Side-chain swaps in a minibinder against a ToxN/AbiQ family toxin

One arginine stood on a strand at a site otherwise made of loops, among other basic and polar side chains and a few hydrophobic ones. It belonged to the target, a ToxN/AbiQ family toxin from a type III toxin-antitoxin system of Pseudomonadota. However plausible they look, the structures and binding effects described here were computed, and none was measured.

Target sequence: MQLKKLDNSFYSDNTHLNEALDNHDGNWAKGKVRGYGIVIISINNLSFAVPLRSNIRHKSSYITVKSIQGGFEGKGLDFTKALLITDEKYVSNLPFKISSGEHKKLANKEHFITSKFEKYVAKYIVAVEKSDSNILQSSNYRFSTLCNYHSELGLK

Starting minibinder, 66 residues: SSELNALATQLEKPGLSREQADAIFDRMIPILEARGYEKEAKLARDARESGQRQDWAYAVDAVRKL

Structure prediction before any mutation:
């Protein structure tokens, strides 16, 4: 899997995304470098940009650098912050640099990571269809960016 | 502990701005530190730094369990 970056056009075209990283009250963080890496994961003809995030504290993730401090899972791909990509123009060709150790954690793991993310999305879809508030209010789903994409996920 | 619970309740209010949440954490963190709740204080400091509602929820949950 290759780390990429979002193009600036994504941020200008997608201003009101609930729960997205660096989007607070419908505004993207201005004056910050928008430089976090993303991995593109395609499921059911949908493409998601899944961000590489520090200080993950939940299991809905794929960890590339384990935390040495208690209370953190570590640095990795955060499935709860996935962003739907509707146009290839939103993905920059500029590389996002990570350590060789992180590259090794991602090497030959595309199927595993895709399957884990697919299960995360599938559980969300079922929970919405059943109005399962225990799942939807859980720490793994309460602040999920998937709330922005009900139409695209086939949810009413 | 009633002051900590009141601050946690304030963090749960809908429509809370980043600035409002920062002000609440600035009151909460010293109390947690002074009482020796270092795990909870770290969660609160990390939540203030990130500004993410997800992380605010981690701090609130930890305080509620005290």
């Amino acid at each position: 899997m290759q780390l990429k970056k979002l193009d600036n056009s994504f941020y200008s075209d997608n201003t009101h995304l609930n729960e997205a990283l660096d989007n607070h009250d419908g505004n993207w963080a201005k004056g910050k470098v928008r430089g976090y890496g993303i991995v593109i994961i395609s499921i059911n003809n949908l493409s998601f940009a899944v961000p590489l995030r520090s200080n993950i504290r939940h299991k809905s993730s794929y960890i590339t650098v384990k935390s040495i401090q208690g209370g953190f899972e570590g640095k990795g791909l955060d499935f709860t912050k996935a962003l739907l990509i509707t146009d290839e123009k939103y993905v920059s060709n500029l590389p996002f640099k990570i350590s060789s150790g992180e590259h090794k954690k991602l090497a030959n793991k595309e199927h595993f990571i895709t399957s884990k993310f697919e299960k995360y999305v599938a559980k969300y879809i079922v929970a919405v269809e059943k109005s399962d508030s225990n799942i939807l209010q859980s720490s793994n789903y309460r602040f999920s960016t998937l709330c922005n994409y009900h139409s695209e996920l086939g949810l009413k | 502990s009633s002051e900590l619970n009141a601050l946690a309740t304030q963090l749960e209010k809908p429509g809370l701005s980043r600035e409002q949440a920062d002000a609440i954490f600035d009151r909460m963190i010293p109390i947690l530190e002074a009482r020796g709740y270092e795990k909870e204080a770290k969660l609160a400091r990390d939540a203030r730094e990130s500004g993410q509602r997800q992380d605010w929820a981690y701090a609130v949950d930890a305080v509620r369990k005290l």

Design 1. The binder received S50T in helix 3, Q52Y in the following loop, and A57Y and V63L in helix 4. The starting design had no reliable placement on the target, so the old residues had no assignable partners. The set was predicted to be deleterious. The variant was also unplaced, leaving no contacts to explain the result, and the start remained the running best.

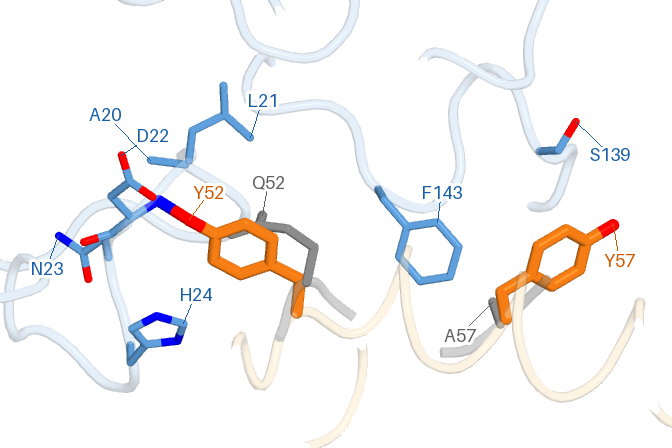
Binder swaps Q52Y and A57Y with target L21, D22, H24 and F143, with old side chains in gray, new ones in orange and target residues in blue. The close-ups each come from a single predicted structure, whose polar contacts are dashed; the text counts only contacts that most of the models share.

Design 2. Q54R was tried alone in helix 4 of the start, where the glutamine had no defined contacts. Predicted affinity was lower. No dependable binding mode emerged to suggest why, and the swap was dropped.

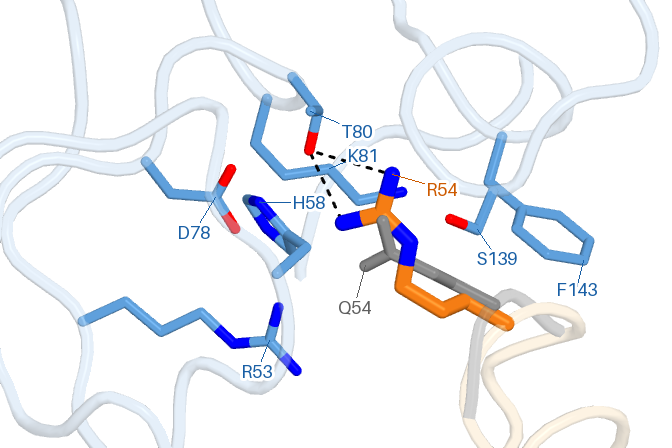
Binder swap Q54R with target R53, H58, T80 and F143.

Design 3. Q52E put a negative charge on a loop position that had no known partner in the start. The calculation favored it. The binder now took up a definite position, with E52 lying against target L21 and hydrogen bonding to target H24 and the backbone of target D22, despite the nearby negative charge of that aspartate. Glutamate is nearly the same shape as glutamine, so its charge and stronger acceptance of hydrogen bonds probably suited this largely basic site. This became the running best.

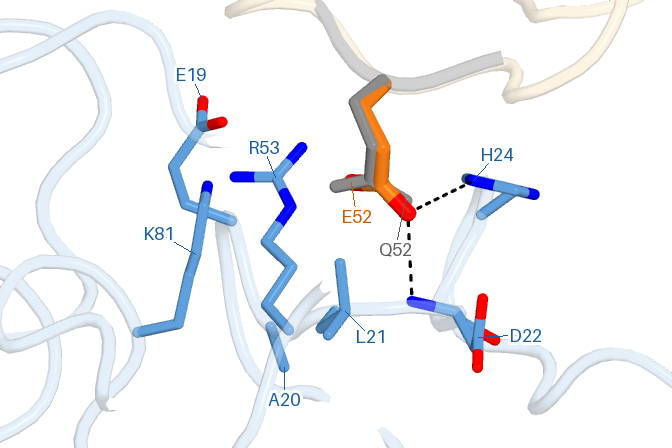
Binder swap Q52E with target L21, D22, H24 and R53.

Design 4. K13A and S17T in the first loop came with Q20E in helix 2 and Q54S. Binder K13 and Q20 had no lasting contacts and S17 grazed target D25, while Q54 hydrogen bonded to target R53 and rested on target F143. Predicted affinity fell, and the swaps were discarded. The binder could no longer be placed with confidence. Serine may have been too short to reach the partners of Q54, although that swap was not isolated.

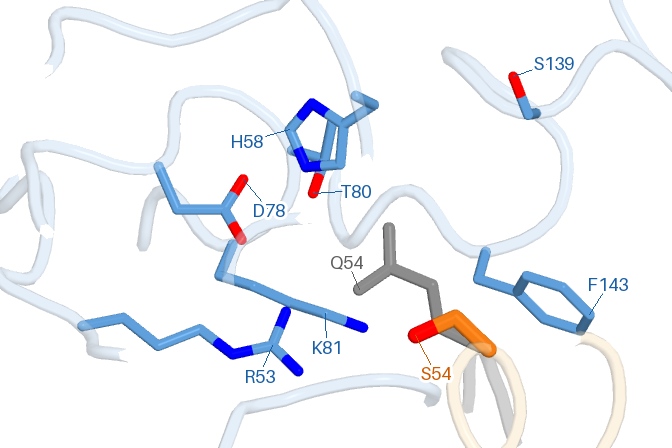
Binder swap Q54S with target R53, T80 and F143.

Design 5. Q54R was made again, now on design 3, replacing the glutamine that touched target R53 and F143. It was predicted to be about neutral and was not kept. The arginine lay against target H58, T80 and F143 and hydrogen bonded to H58, T80 and the S139 backbone, but came close to the positive target K81. Meanwhile, target R53 exchanged its salt bridge with binder D55 for one with binder E52, which left target D22. Gains and costs plausibly cancelled.

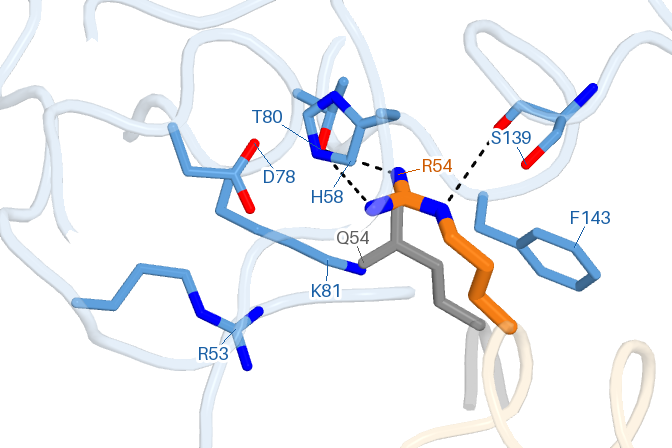
Binder swap Q54R with target H58, T80, K81, S139 and F143.

Design 6. R18K in helix 2 was paired with L43G in helix 3. Binder R18 had leaned on target H24 and hydrogen bonded to it, and L43 had lain against target R57. Predicted affinity was essentially unchanged, so design 3 stayed the running best. K18 found no steady partner, G43 made a backbone hydrogen bond to target R57, and binder D46 lost its salt bridge to that arginine. Either the lost contacts were worth little or the new bond offset them.

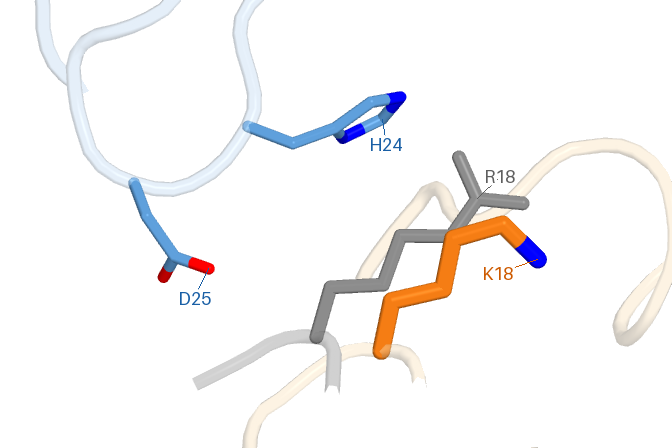
Binder swap R18K with target H24 and D25.

Design 7. The swaps were R18G, S50L, R53A and Y58F. Binder R18 had engaged target H24, which S50 only brushed. In helix 4, binder R53 had formed a salt bridge with target E19 and covered target F143, and Y58 had rested on target R57. The combination was strongly disfavored by the calculation, and no reliable pose remained. Removing both the charge and the long stem of binder R53 was a plausible cause, though the other swaps could have contributed.

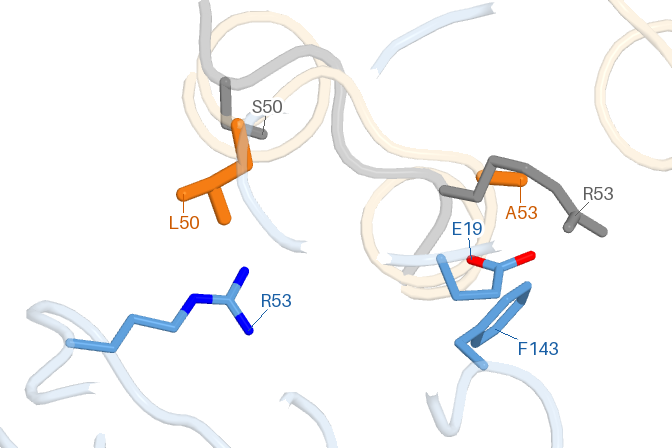
Binder swaps S50L and R53A, laid onto the earlier design's pose, with target E19, R53 and F143.

Design 8. S17T, Y37L, E52Q and Q54S went in together. Binder S17 had skimmed target D25, and the loop residue Y37 had no steady contact. E52 had engaged target L21, D22 and H24, and Q54 had met target R53 and F143. Predicted affinity was far lower, and the binder lost its defined position. Undoing the swap that had settled design 3 was probably part of the reason.

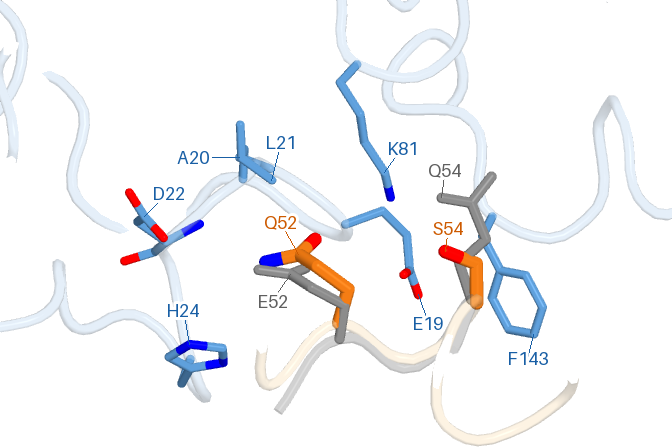
Binder swaps E52Q and Q54S with target L21, D22, H24 and F143.

Design 9. L43Y replaced the leucine lying against target R57, and D55Q replaced the helix 4 aspartate that formed a salt bridge with target R53. The modelled interface improved greatly, making this the running best. Y43 kept the contact with target R57 and added a hydrogen bond to target E73, while Q55 hydrogen bonded to R57 and the backbone of target N55. Binder D46 settled against N55, and the backbone bond to target H24 passed from binder G51 to S50. Binder E52 gave up target L21 and the D22 backbone to pair with target R53. Tyrosine seemed to combine packing with polar reach, and removing the aspartate may have freed target R53 for E52, but the two effects were not separated.

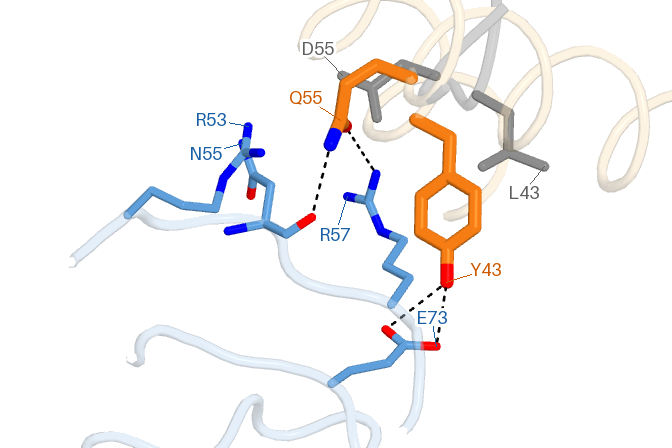
Binder swaps L43Y and D55Q with target R53, N55, R57 and E73.

Design 10. Y43W and Q54D were combined. Binder Y43 had contacted target R57 and E73, and Q54 by now hydrogen bonded to target T80 while resting on F143. The pair was predicted to be strongly deleterious. The binder shifted, losing hydrogen bonds to target H24, and W43 only grazed target R57, G70 and F72. D54 kept the F143 contact and formed a salt bridge with target R53, but sat near target D78. Repulsion between those acids, loss of the tyrosine hydroxyl, or both may have outweighed the new bridge.

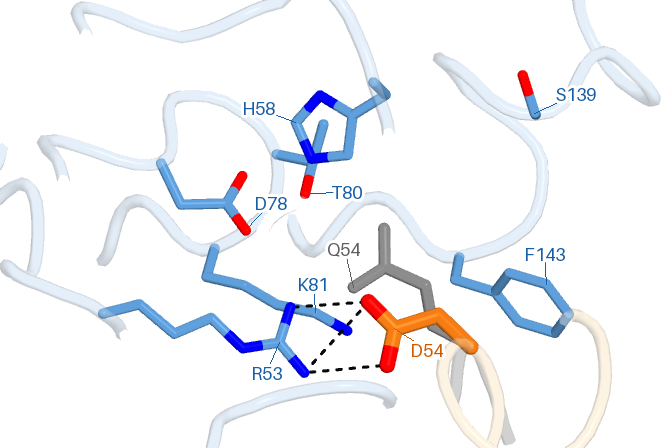
Binder swap Q54D with target R53, D78, T80 and F143.

Design 11. This design carried Y43Q, G51M, Q54I and Y58E. Both binder tyrosines had lain against target R57, with Y43 also bonding to E73. The loop residue G51 had lightly touched target H24, and Q54 had met target T80 and F143. The calculation strongly disfavored the set and gave no trustworthy placement. Removing two rings, a flexible glycine and a hydrogen-bonding amide at once left several possible causes.

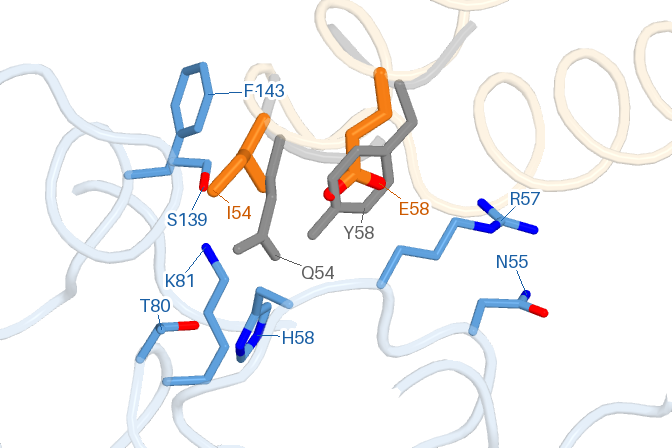
Binder swaps Q54I and Y58E, laid onto the earlier design's pose, with target R57, H58, T80 and F143.

Design 12. D46E lengthened the helix 3 acid that touched target N55 and formed a salt bridge with R57. Q55D replaced the amide bonded to those same target residues. The modelled interface deteriorated sharply. E46 kept the bridge and touched target F72 in place of N55. D55 took target R53 from binder E52, which returned to target L21 and D22, and the hydrogen bonds of binder Y43 and S50 were lost. Much of the rearrangement in design 9 had been reversed, which likely explained the decline.

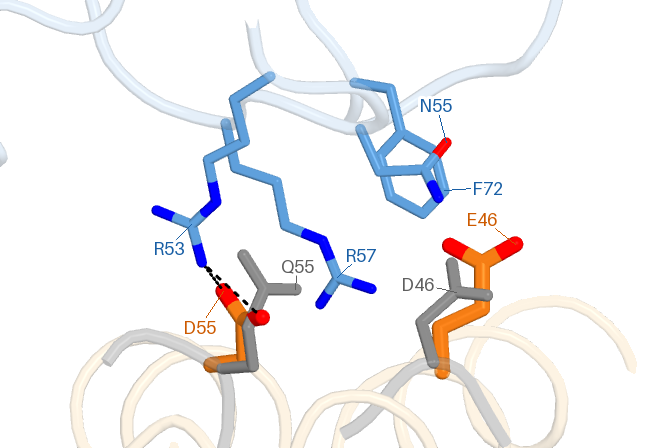
Binder swaps D46E and Q55D with target R53, N55, R57 and F72.

Design 13. E40Y, at a helix 3 position with no steady target contact, accompanied Q55D, at the glutamine bonded to target N55 and R57. Predicted affinity was much lower. Y40 found no partner, D55 again displaced binder E52 from target R53, and binder D46 came away from target N55. Together with design 12, this pointed to the aspartate as the likely liability, even though it made a salt bridge of its own.

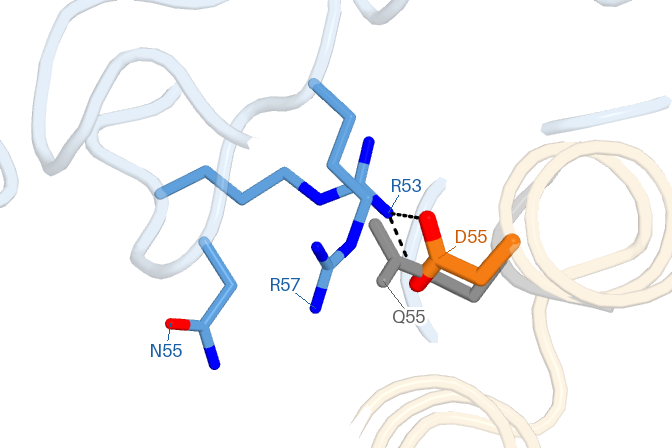
Binder swap Q55D with target R53, N55 and R57.

Design 14. S50P, G51Q, E52Q and Q55M altered the turn into helix 4. The S50 backbone had bonded to target H24, which G51 brushed, while E52 had paired with target R53 and Q55 with target N55 and R57. The set was predicted to be highly deleterious, and design 9 remained the running best. No clear binding mode survived. Adding proline and removing glycine may have distorted the turn, on top of the loss of two polar contact residues.

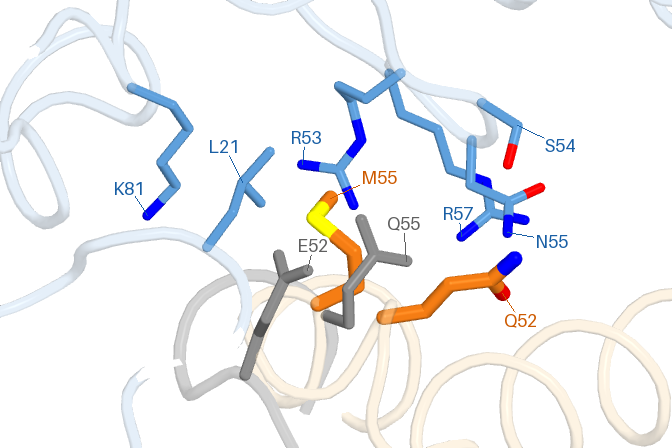
Binder swaps E52Q and Q55M, laid onto the earlier design's pose, with target L21, R53, N55 and R57.

Design 15. D22N and F25L in binder helix 2 joined Q54R and Y58E. The first two positions had no steady contacts, Q54 had met target T80 and F143, and Y58 had rested on target R57. The combination was predicted to be beneficial and became the running best. E58 stayed against target R57 and added a salt bridge. R54 lay along target H58, T80 and F143, hydrogen bonding to T80 and the S139 backbone. Binder K42 gained a bond to target N55 and E52 regained target L21, although binder R53 neared the positive target R142. Binder N22 and L25 stayed out of contact. Since Q54R alone had not helped earlier designs, the E58 charge pair was an attractive explanation, but no variant isolated it.

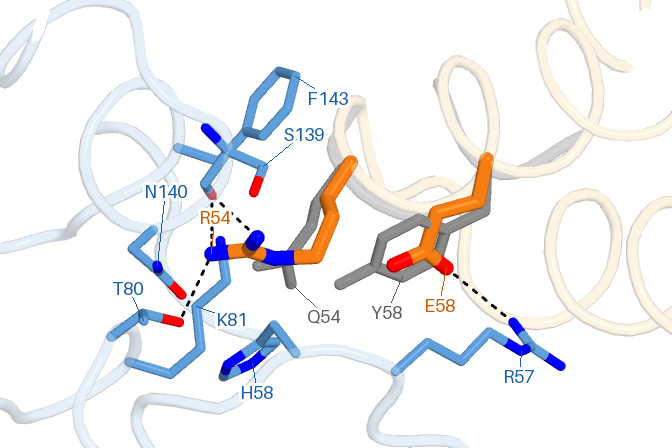
Binder swaps Q54R and Y58E with target R57, H58, T80, S139 and F143.

Design 16. E52Q alone neutralized the glutamate that lay against target L21 and formed a salt bridge with target R53. Predicted affinity dropped steeply, and the swap was not kept. The binder again lacked a reliable position, suggesting that the other contacts could not make up for this one charge.

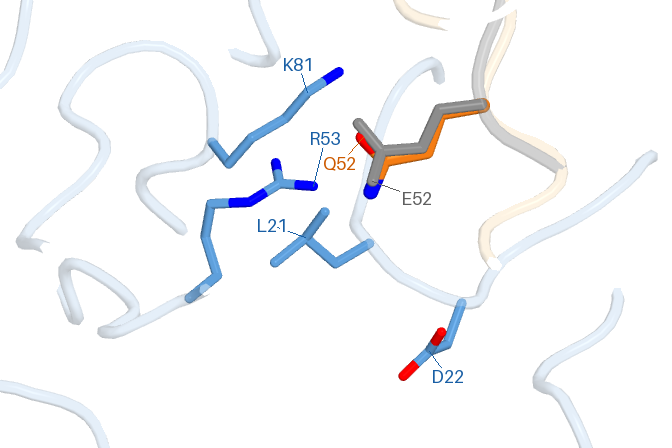
Binder swap E52Q, laid onto the earlier design's pose, with target L21, D22, R53 and K81.

The overall best was design 15, with far higher predicted affinity than the start. It carried D22N, F25L, L43Y, Q52E, Q54R, D55Q and Y58E.

Final sequence: SSELNALATQLEKPGLSREQANAILDRMIPILEARGYEKEAKYARDARESGERRQWAEAVDAVRKL

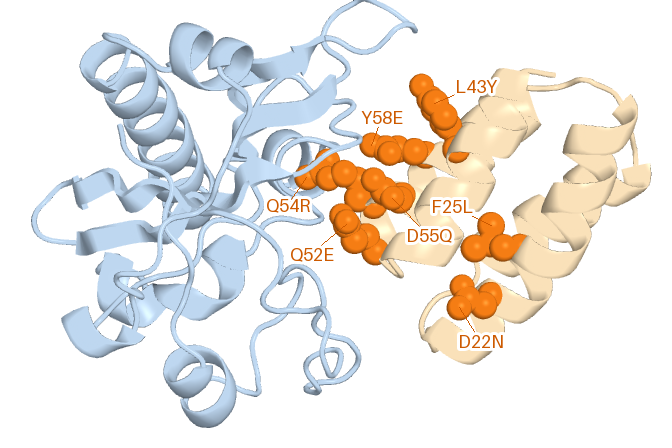
The final complex, with the target in pale blue, the binder in pale orange and side chains that differ from the start as orange spheres.

The predictions favored an interface built from binder helices 3 and 4 and the loop between them. The clearest preference was for glutamate at binder position 52, facing target R53 and L21. At position 55 they favored neutral glutamine, bonded to the target N55 backbone, over an aspartate that appeared to compete for target R53. Around target R57, the favored arrangement had two binder acids, D46 and E58, and a tyrosine at 43 that also reached target E73, though these positions were only varied in combinations.

Target F143 was covered by binder R53, R54 and the small A57, with the long arginines also reaching target E19 and T80, respectively. Glutamine at 54 did about as well as arginine when compared directly in a docked design. Target H24 was held by the binder backbone at S50 and G51 and by R18, which seemed replaceable. Above all, the calculation argued against removing the charge at 52 or restoring aspartate at 55. With less certainty, it disfavored alanine at 53, serine, aspartate or isoleucine at 54, tryptophan at 43, and proline or bulky side chains at 50 and 51.